Student: The target is the Helicobacter hydrogenase maturation factor HypA: MHEYSVVTALLEQCDHYALESSAREIERVVVGIGEHSGIESALLQSAFETFKEESIYAKHAHLEIQIQPIMLACSSCGTSSTPEEQSYATCPKCASKSVRITQGRDMLLLRLEMLE

The starting nanobody, numbered sequentially like the target, is: QVQLQESGGGLVQAGGSLRLSCAASGRTSIIAIMGWFRQAPGKEREFVAAILWLEGTTYDADSVKGRFAISRDNAKNTVYLQMNSLKPEDTAVYYCAAAKDFYDPSDPEEYDYWGQGTQVTVSS

Modelled complex:
């Protein structure tokens, strides 16, 4: 399952940060999940609960998921916006085709709350 | 509770450079993203740049792209805004902001904590 591989990588990253910070425990893991990342949040949550038992630092951690929207930047009018009607190629304000996606396709580790 | 304190503003001639700093204190572990906004007299607060605290990903307004660069030093809980090739239209009060959640880095309403602001004046 894709979410299992994602969670394994996430927990390794969390253990790395906890070790560098000399933390005793991670209390909360906060991630951003792009709405077009291909990651199902419910499956990610379930995988996290399963695999955290193998983590030294995150065994008792809670996963918080924040959904990240697709955002477009238009080089013609300078507007940053969400797409309309699933159109990712056209600026919703000025109809220009000079747009690029600036977020919403990735998973991000946003913050860790750790205990000493 | 997070407190933000800006520094580094001042008067500079067009074409010059300034570096703004924003020191965060308090419960800084709850910060996901920090950013800079600016407000000129009679105008609405405008997004300048933002940076994800852990990942370091940056977001820039088109009006400053290539001229301004945001960076951070997590050990000092500090964010910097390097401003180069300054123009008179960059004159504004610059505000540091921080948020616990990340949704739209360009929307000032998404930010939970704000500094008092530092004045940047660019003379022609």
């Amino acid at each position: 399952m894709h979410e299992y591989s994602v969670v394994t990588a996430l927990l390794e990253q969390c253990d790395h940060y906890a070790l560098e910070s000399s933390a005793r425990e991670i209390e909360r893991v906060v991630v951003g999940i792009g709405e077009h990342s291909g990651i199902e949040s419910a499956l990610l949550q379930s995988a996290f609960e399963t695999f955290k038992e193998e983590s030294i630092y995150a065994k008792h951690a809670h996963l918080e998921i924040q959904i990240q929207p697709i955002m477009l930047a238009c080089s013609s009018c300078g507007t940053s916006s969400t797409p309309e009607e699933q159109s990712y190629a056209t600026c919703p304000k000025c109809a220009s085709k000079s747009v690029r996606i600036t977020q919403g396709r990735d998973m991000l580790l946003l913050r860790l709350e750790m205990l000493e | 509770q997070v407190q933000l304190q800006e520094s580094g503003g001042g008067l500079v001639q067009a074409g010059g450079s300034l570096r703004l700093s924003c020191a965060a204190s308090g419960r800084t572990s709850i910060i996901a993203i920090m950013g800079w906004f600016r407000q000129a007299p009679g105008k609405e607060r405008e997004f300048v740049a933002a940076i994800l605290w852990l990942e370091g990903t940056t977001y820039d307004a088109d009006s400053v792209k290539g001229r301004f660069a945001i960076s951070r030093d997590n050990a000092k809980n500090t964010v910097y805004l390097q401003m180069n090739s300054l123009k008179p239209e960059d004159t504004a009060v610059y505000y540091c902001a921080a948020a616990k959640d990340f949704y739209d880095p360009s929307d000032p309403e998404e930010y939970d904590y704000w500094g008092q602001g530092t004045q940047v004046t660019v003379s022609s």

Tutor: All structures and changes in binding here are computed predictions, not measurements.

Student: Should I30→Q with A32→S, both in CDR1, bind worse than the starting design?

Tutor: No, it is predicted to bind better. S32 keeps alanine's packing against target L110 and adds a hydrogen bond to target R111, which also gains a salt bridge with binder D101. Position 30 stays peripheral. Securing R111 may explain the gain, though neither mutation is tested alone. This design becomes the parent.

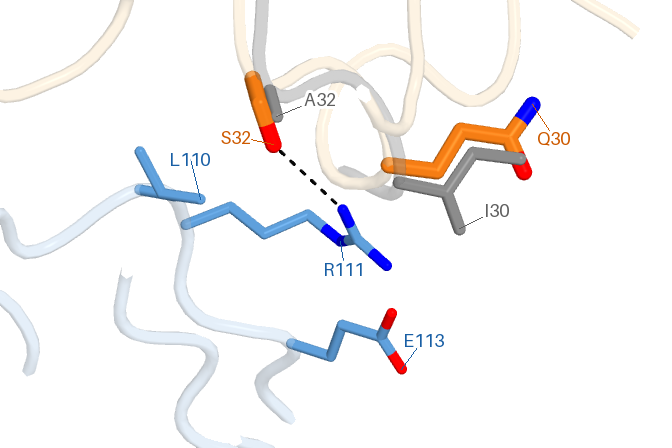
A32→S and I30→Q near target L110, R111 and E113, with old side chains gray, new ones orange and target residues blue. The close-ups each come from a single predicted structure, whose polar contacts are dashed; only those that persist from model to model count as bonds in the text.

Student: Y103→D with S106→L, in CDR3: gain, loss, or wash?

Tutor: A predicted gain. D103 retains tyrosine's contact with target P69 and its backbone hydrogen bond to target Q103. Where serine only grazed target S80, the larger leucine rests against target T102, and binder D104 gains a hydrogen bond to S80. These additions plausibly outweigh some packing lost elsewhere. Both mutations carry forward.

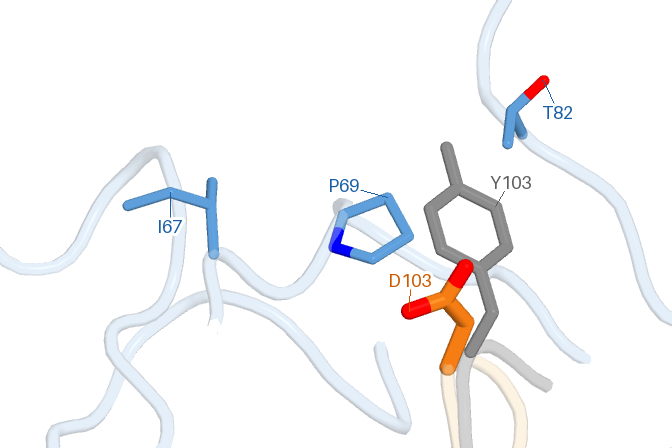
Y103→D beside target I67, P69 and T82.

Student: Is S32→R in CDR1 with D101→N in CDR3 likely to hurt the interaction?

Tutor: Yes, the prediction is far worse, with no reliable bound structure. In the parent, both positions engage target R111. Arginine would bring bulk and positive charge beside it, while asparagine cannot form the salt bridge. Either could be responsible, and the parent stays.

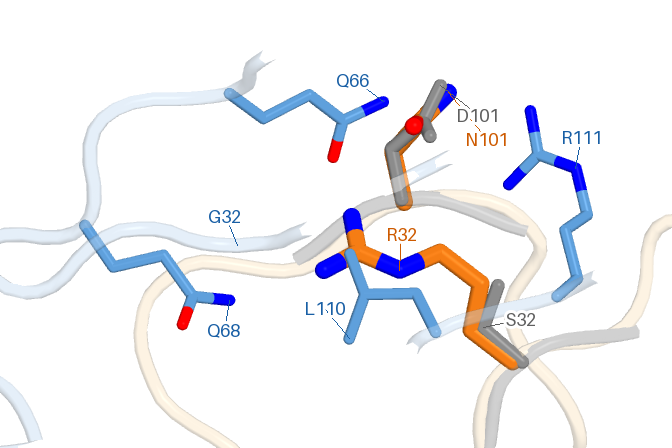
S32→R and D101→N laid onto the parent's pose, with target G32, Q66, Q68, L110 and R111.

Student: Do S32→A and, in CDR3, D104→N make the binder less effective?

Tutor: Yes, less effective in the model. Alanine still meets target L110 but has no hydroxyl to bond with R111. N104 keeps aspartate's contacts with target M71 and S80, without the charge, and binder L106 leaves target T102. The loss fits a useful role for serine, but cannot be pinned on it.

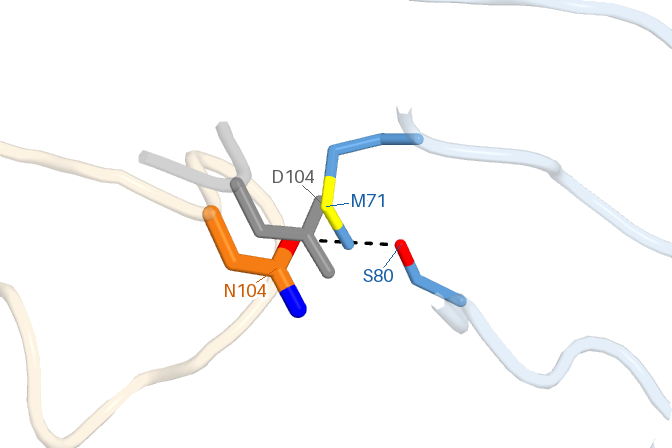
D104→N beside target M71 and S80.

Student: Should Y59→R in CDR2 with F102→Y in CDR3 bind worse than the parent?

Tutor: Yes, worse is the prediction. R59 hydrogen-bonds and packs with target T102, which tyrosine only skimmed. Y102 stays on target L110 and bonds to Q68, as phenylalanine's backbone did. However, binder L106 shifts from T102 to S80, and binder D60 loses its backbone bond to target R100, so the new contacts may merely displace old ones.

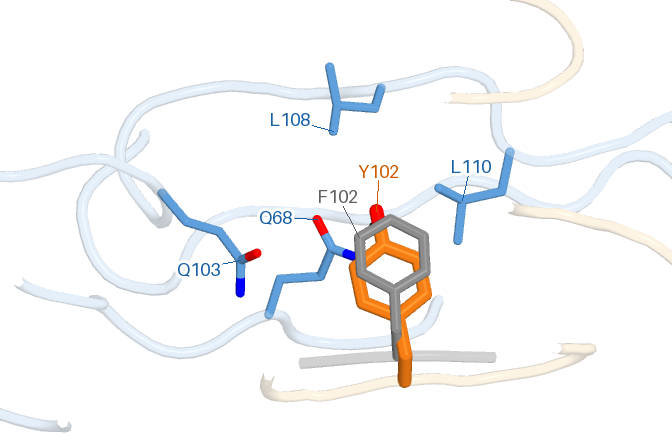
F102→Y among target Q68, Q103, L108 and L110.

Student: A quick check on S29→N in CDR1 with E55→I in CDR2: which way does it go?

Tutor: Toward better predicted binding. Glutamate lay against target L108 and L109, bonding to the L109 backbone. Isoleucine gives up that bond and packs between L109 and Y17, on a target helix, a patch that should suit a nonpolar side chain. Position 29 remains marginal, so I55 is the likelier contributor. This pair gives the new parent.

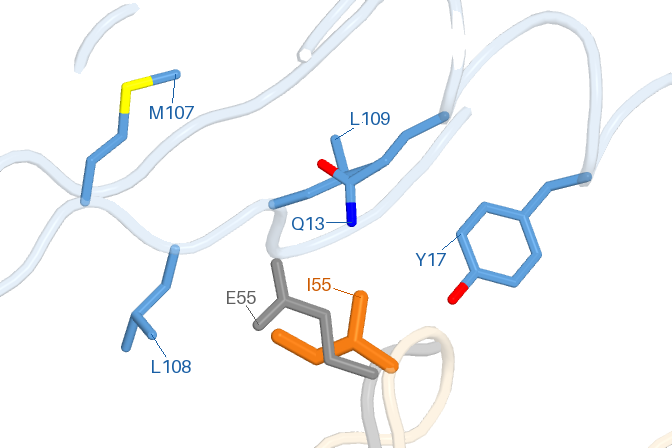
E55→I near target Q13, Y17, M107, L108 and L109.

Student: Would Q30→D in CDR1 with I55→L in CDR2 hurt?

Tutor: Yes, it likely hurts. Q30 hardly reached target R111, whereas aspartate puts a negative charge near target E113. Leucine contacts target L108 and L109 but misses Y17. Repulsion, altered branching or both could explain it.

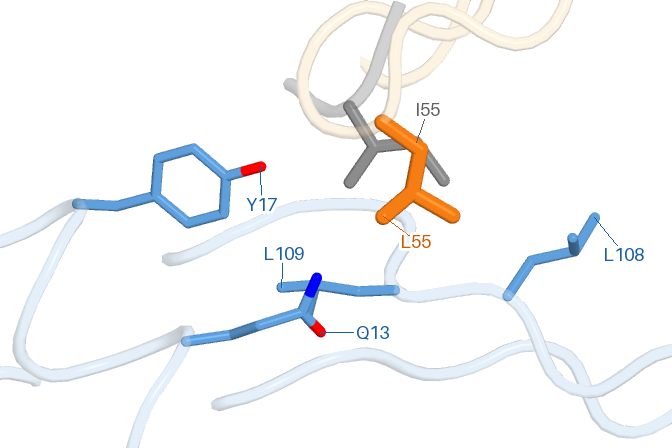
I55→L near target Q13, Y17, L108 and L109.

Student: Does I55→P with F102→K in CDR3 weaken the binder?

Tutor: Yes, the predicted loss is large. Proline loses target Y17 and only brushes L108 and L109. Lysine keeps the backbone bond to target Q68 and the L110 contact, adding packing on Q68 and L108 and a bond to Q103. Those extras do not rescue the design, perhaps because the Y17 patch is less covered or a charge now lies against leucines.

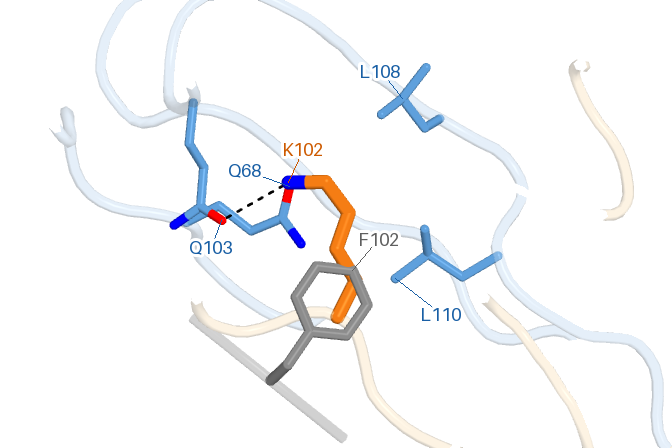
F102→K among target Q68, Q103, L108 and L110.

Student: Should D101→T with P105→N, both in CDR3, fall below the parent?

Tutor: Yes, far below in predicted binding. Threonine packs against target Q66 but loses aspartate's hydrogen bond to it and the salt bridge to R111. Escaping the like charge of target E64 apparently does not compensate. Position 105 scarcely meets target Q103 either way, although removing proline could loosen the loop.

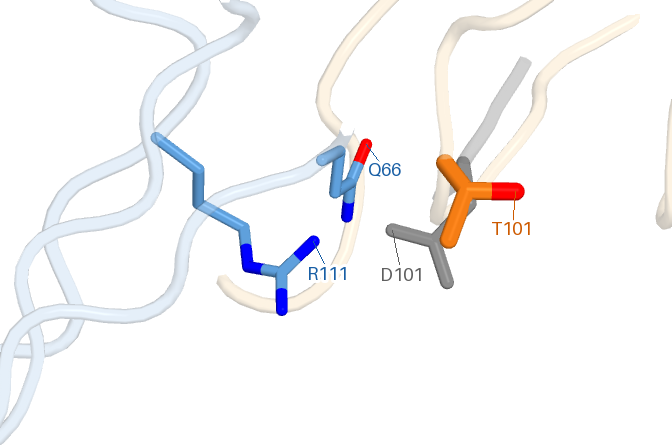
D101→T beside target Q66 and R111.

Student: I31→A in CDR1 with L54→K in CDR2: gain, loss, or wash?

Tutor: A large predicted loss, without a dependable pose. The parent's I31 only grazes target R111, but L54 nestles among target Y17, L109, R111 and L112. Lysine would put a positive charge in a largely nonpolar site beside an arginine, making it the stronger suspect.

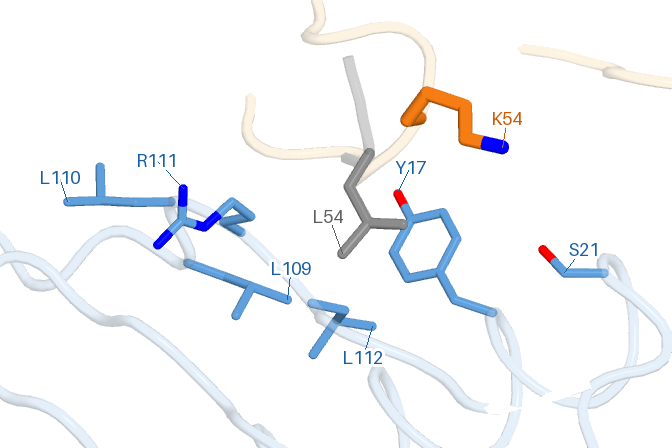
L54→K with target Y17, S21 and L109 through L112.

Student: Is L54→F with D104→N likely to harm binding?

Tutor: Yes, severely in the prediction, and again no trustworthy complex emerges. Phenylalanine is nonpolar but may be too bulky for leucine's place between target Y17 and L112. Asparagine kept the target M71 and S80 contacts earlier, which points toward the ring, though that design also lost ground.

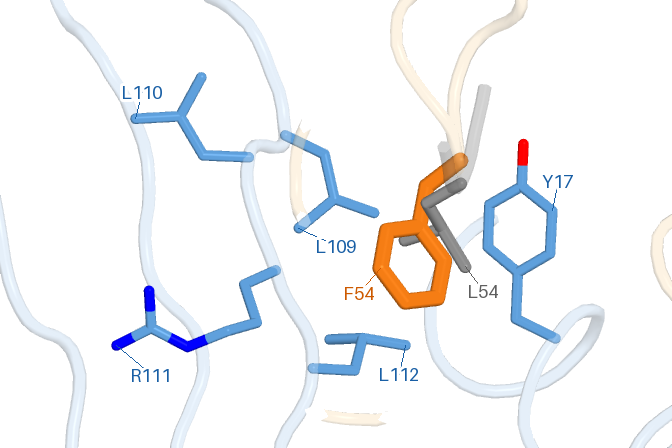
L54→F with target Y17 and L109 through L112.

Student: Do I55→Q and D104→E render the binder less effective?

Tutor: Yes, far less, according to the model. Glutamine behaves like the original glutamate, bonding to the target L109 backbone and touching L108 instead of Y17. The longer E104 retains target M71 and the S80 bond, and adds packing on S80. The contacts do not explain so large a drop.

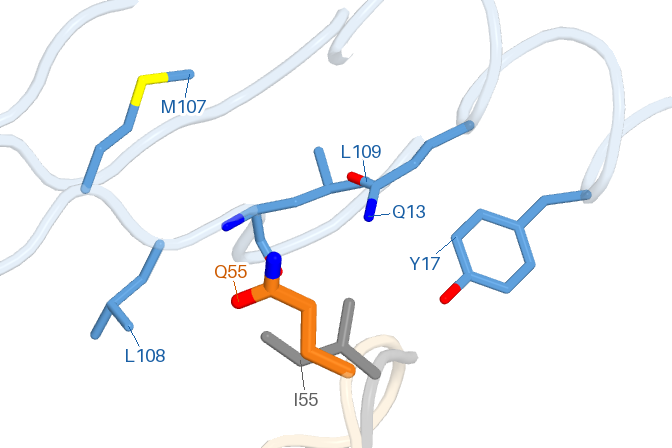
I55→Q near target Q13, Y17, M107, L108 and L109.

Student: Should Y59→K in CDR2 with F102→I in CDR3 bind worse?

Tutor: Yes, it is expected to bind far worse, and its placement is uncertain. Y59 has only glancing contacts in the parent, while F102 rests on target L110 and bonds to Q68 through its backbone. Isoleucine's branching might disturb that fit, but lysine could equally be involved.

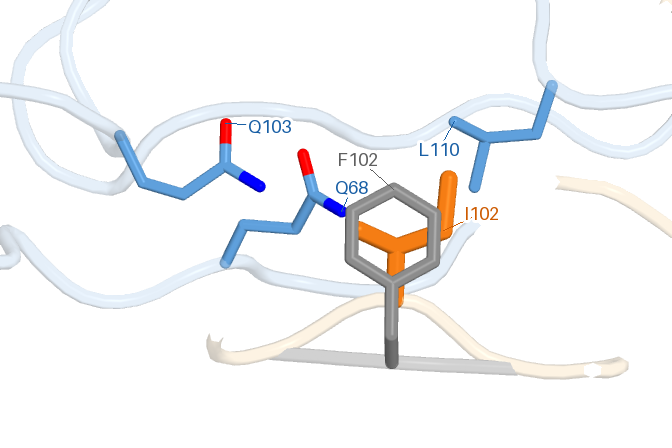
F102→I laid onto the parent's pose, with target Q68, Q103 and L110.

Student: Which way does L54→I in CDR2 with K100→I in CDR3 go?

Tutor: Toward a predicted loss. I54 keeps target Y17, L109 and R111 but no longer reaches L112. I100 keeps the backbone bond to R111, shedding both lysine's like charge and its packing there. Binder S32 also loses its R111 bond, and binder I55 leaves Y17, suggesting that small shape changes unsettle neighbors.

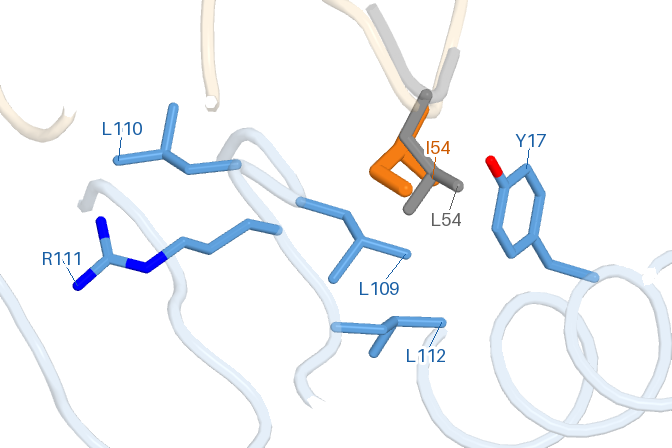
L54→I with target Y17 and L109 through L112.

Student: Are I55→E and D103→Y, both returning to the starting residues, likely to hurt?

Tutor: Yes, predicted binding falls. Glutamate regains the bond to the target L109 backbone but gives up Y17. Tyrosine still contacts target P69, yet this time lacks the backbone bond to target Q103. That supports keeping I55 and D103 together without separating their contributions.

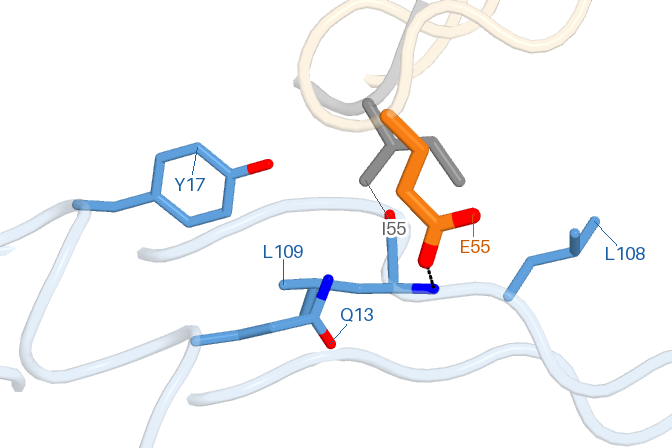
I55→E near target Q13, Y17, L108 and L109.

Student: Do D104→S and P105→Q, in CDR3, make the binder less effective?

Tutor: Yes, in the prediction. Serine preserves the target M71 and S80 contacts, and glutamine bonds to the target T102 backbone, where proline only skimmed Q103. But binder F102 loses its backbone bond to target Q68, and binder L106 moves off T102, hinting that the loop settles less favorably.

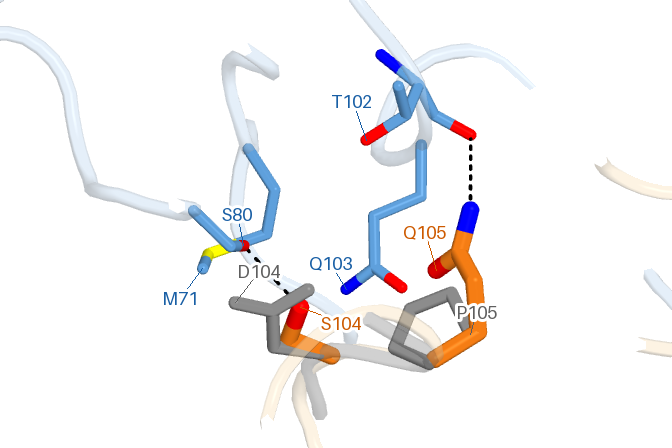
D104→S and P105→Q near target M71, S80, T102 and Q103.

Student: Which design comes out best overall?

Tutor: The one carrying S29→N, I30→Q, A32→S, E55→I, Y103→D and S106→L. It is predicted to bind far better than the start, with a confidently modelled interface.

Its sequence is: QVQLQESGGGLVQAGGSLRLSCAASGRTNQISIMGWFRQAPGKEREFVAAILWLIGTTYDADSVKGRFAISRDNAKNTVYLQMNSLKPEDTAVYYCAAAKDFDDPLDPEEYDYWGQGTQVTVSS

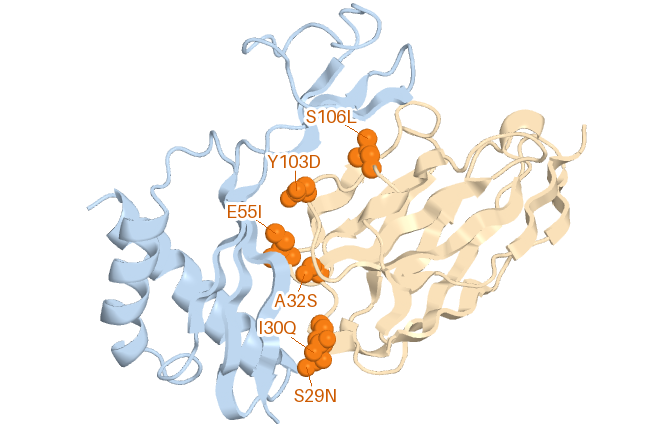
The final complex, with the target pale blue, the binder pale orange and side chains that differ from the start as orange spheres.

Student: What does this target want from a binder?

Tutor: The predictions favor nonpolar packing along the target's L108 to L112 strand and nearby Y17, with binder L54 and I55 reaching Y17 and F102 on L110. Target R111 favors polar partners: a small hydroxyl at binder 32 and a carboxylate at 101, which also bonds to target Q66.

Further along CDR3, they favor D103 against target P69, D104 against M71 and S80, P105 retained, and leucine at 106 against T102. Because mutations come in pairs, these individual preferences remain inferences.

The predictions argue against charge, bulk or altered branching at binder 54, replacements at 55 that miss Y17, arginine at 32, acid at 30, and replacing D101 or F102. They also discourage trading established packing for an extra hydrogen bond.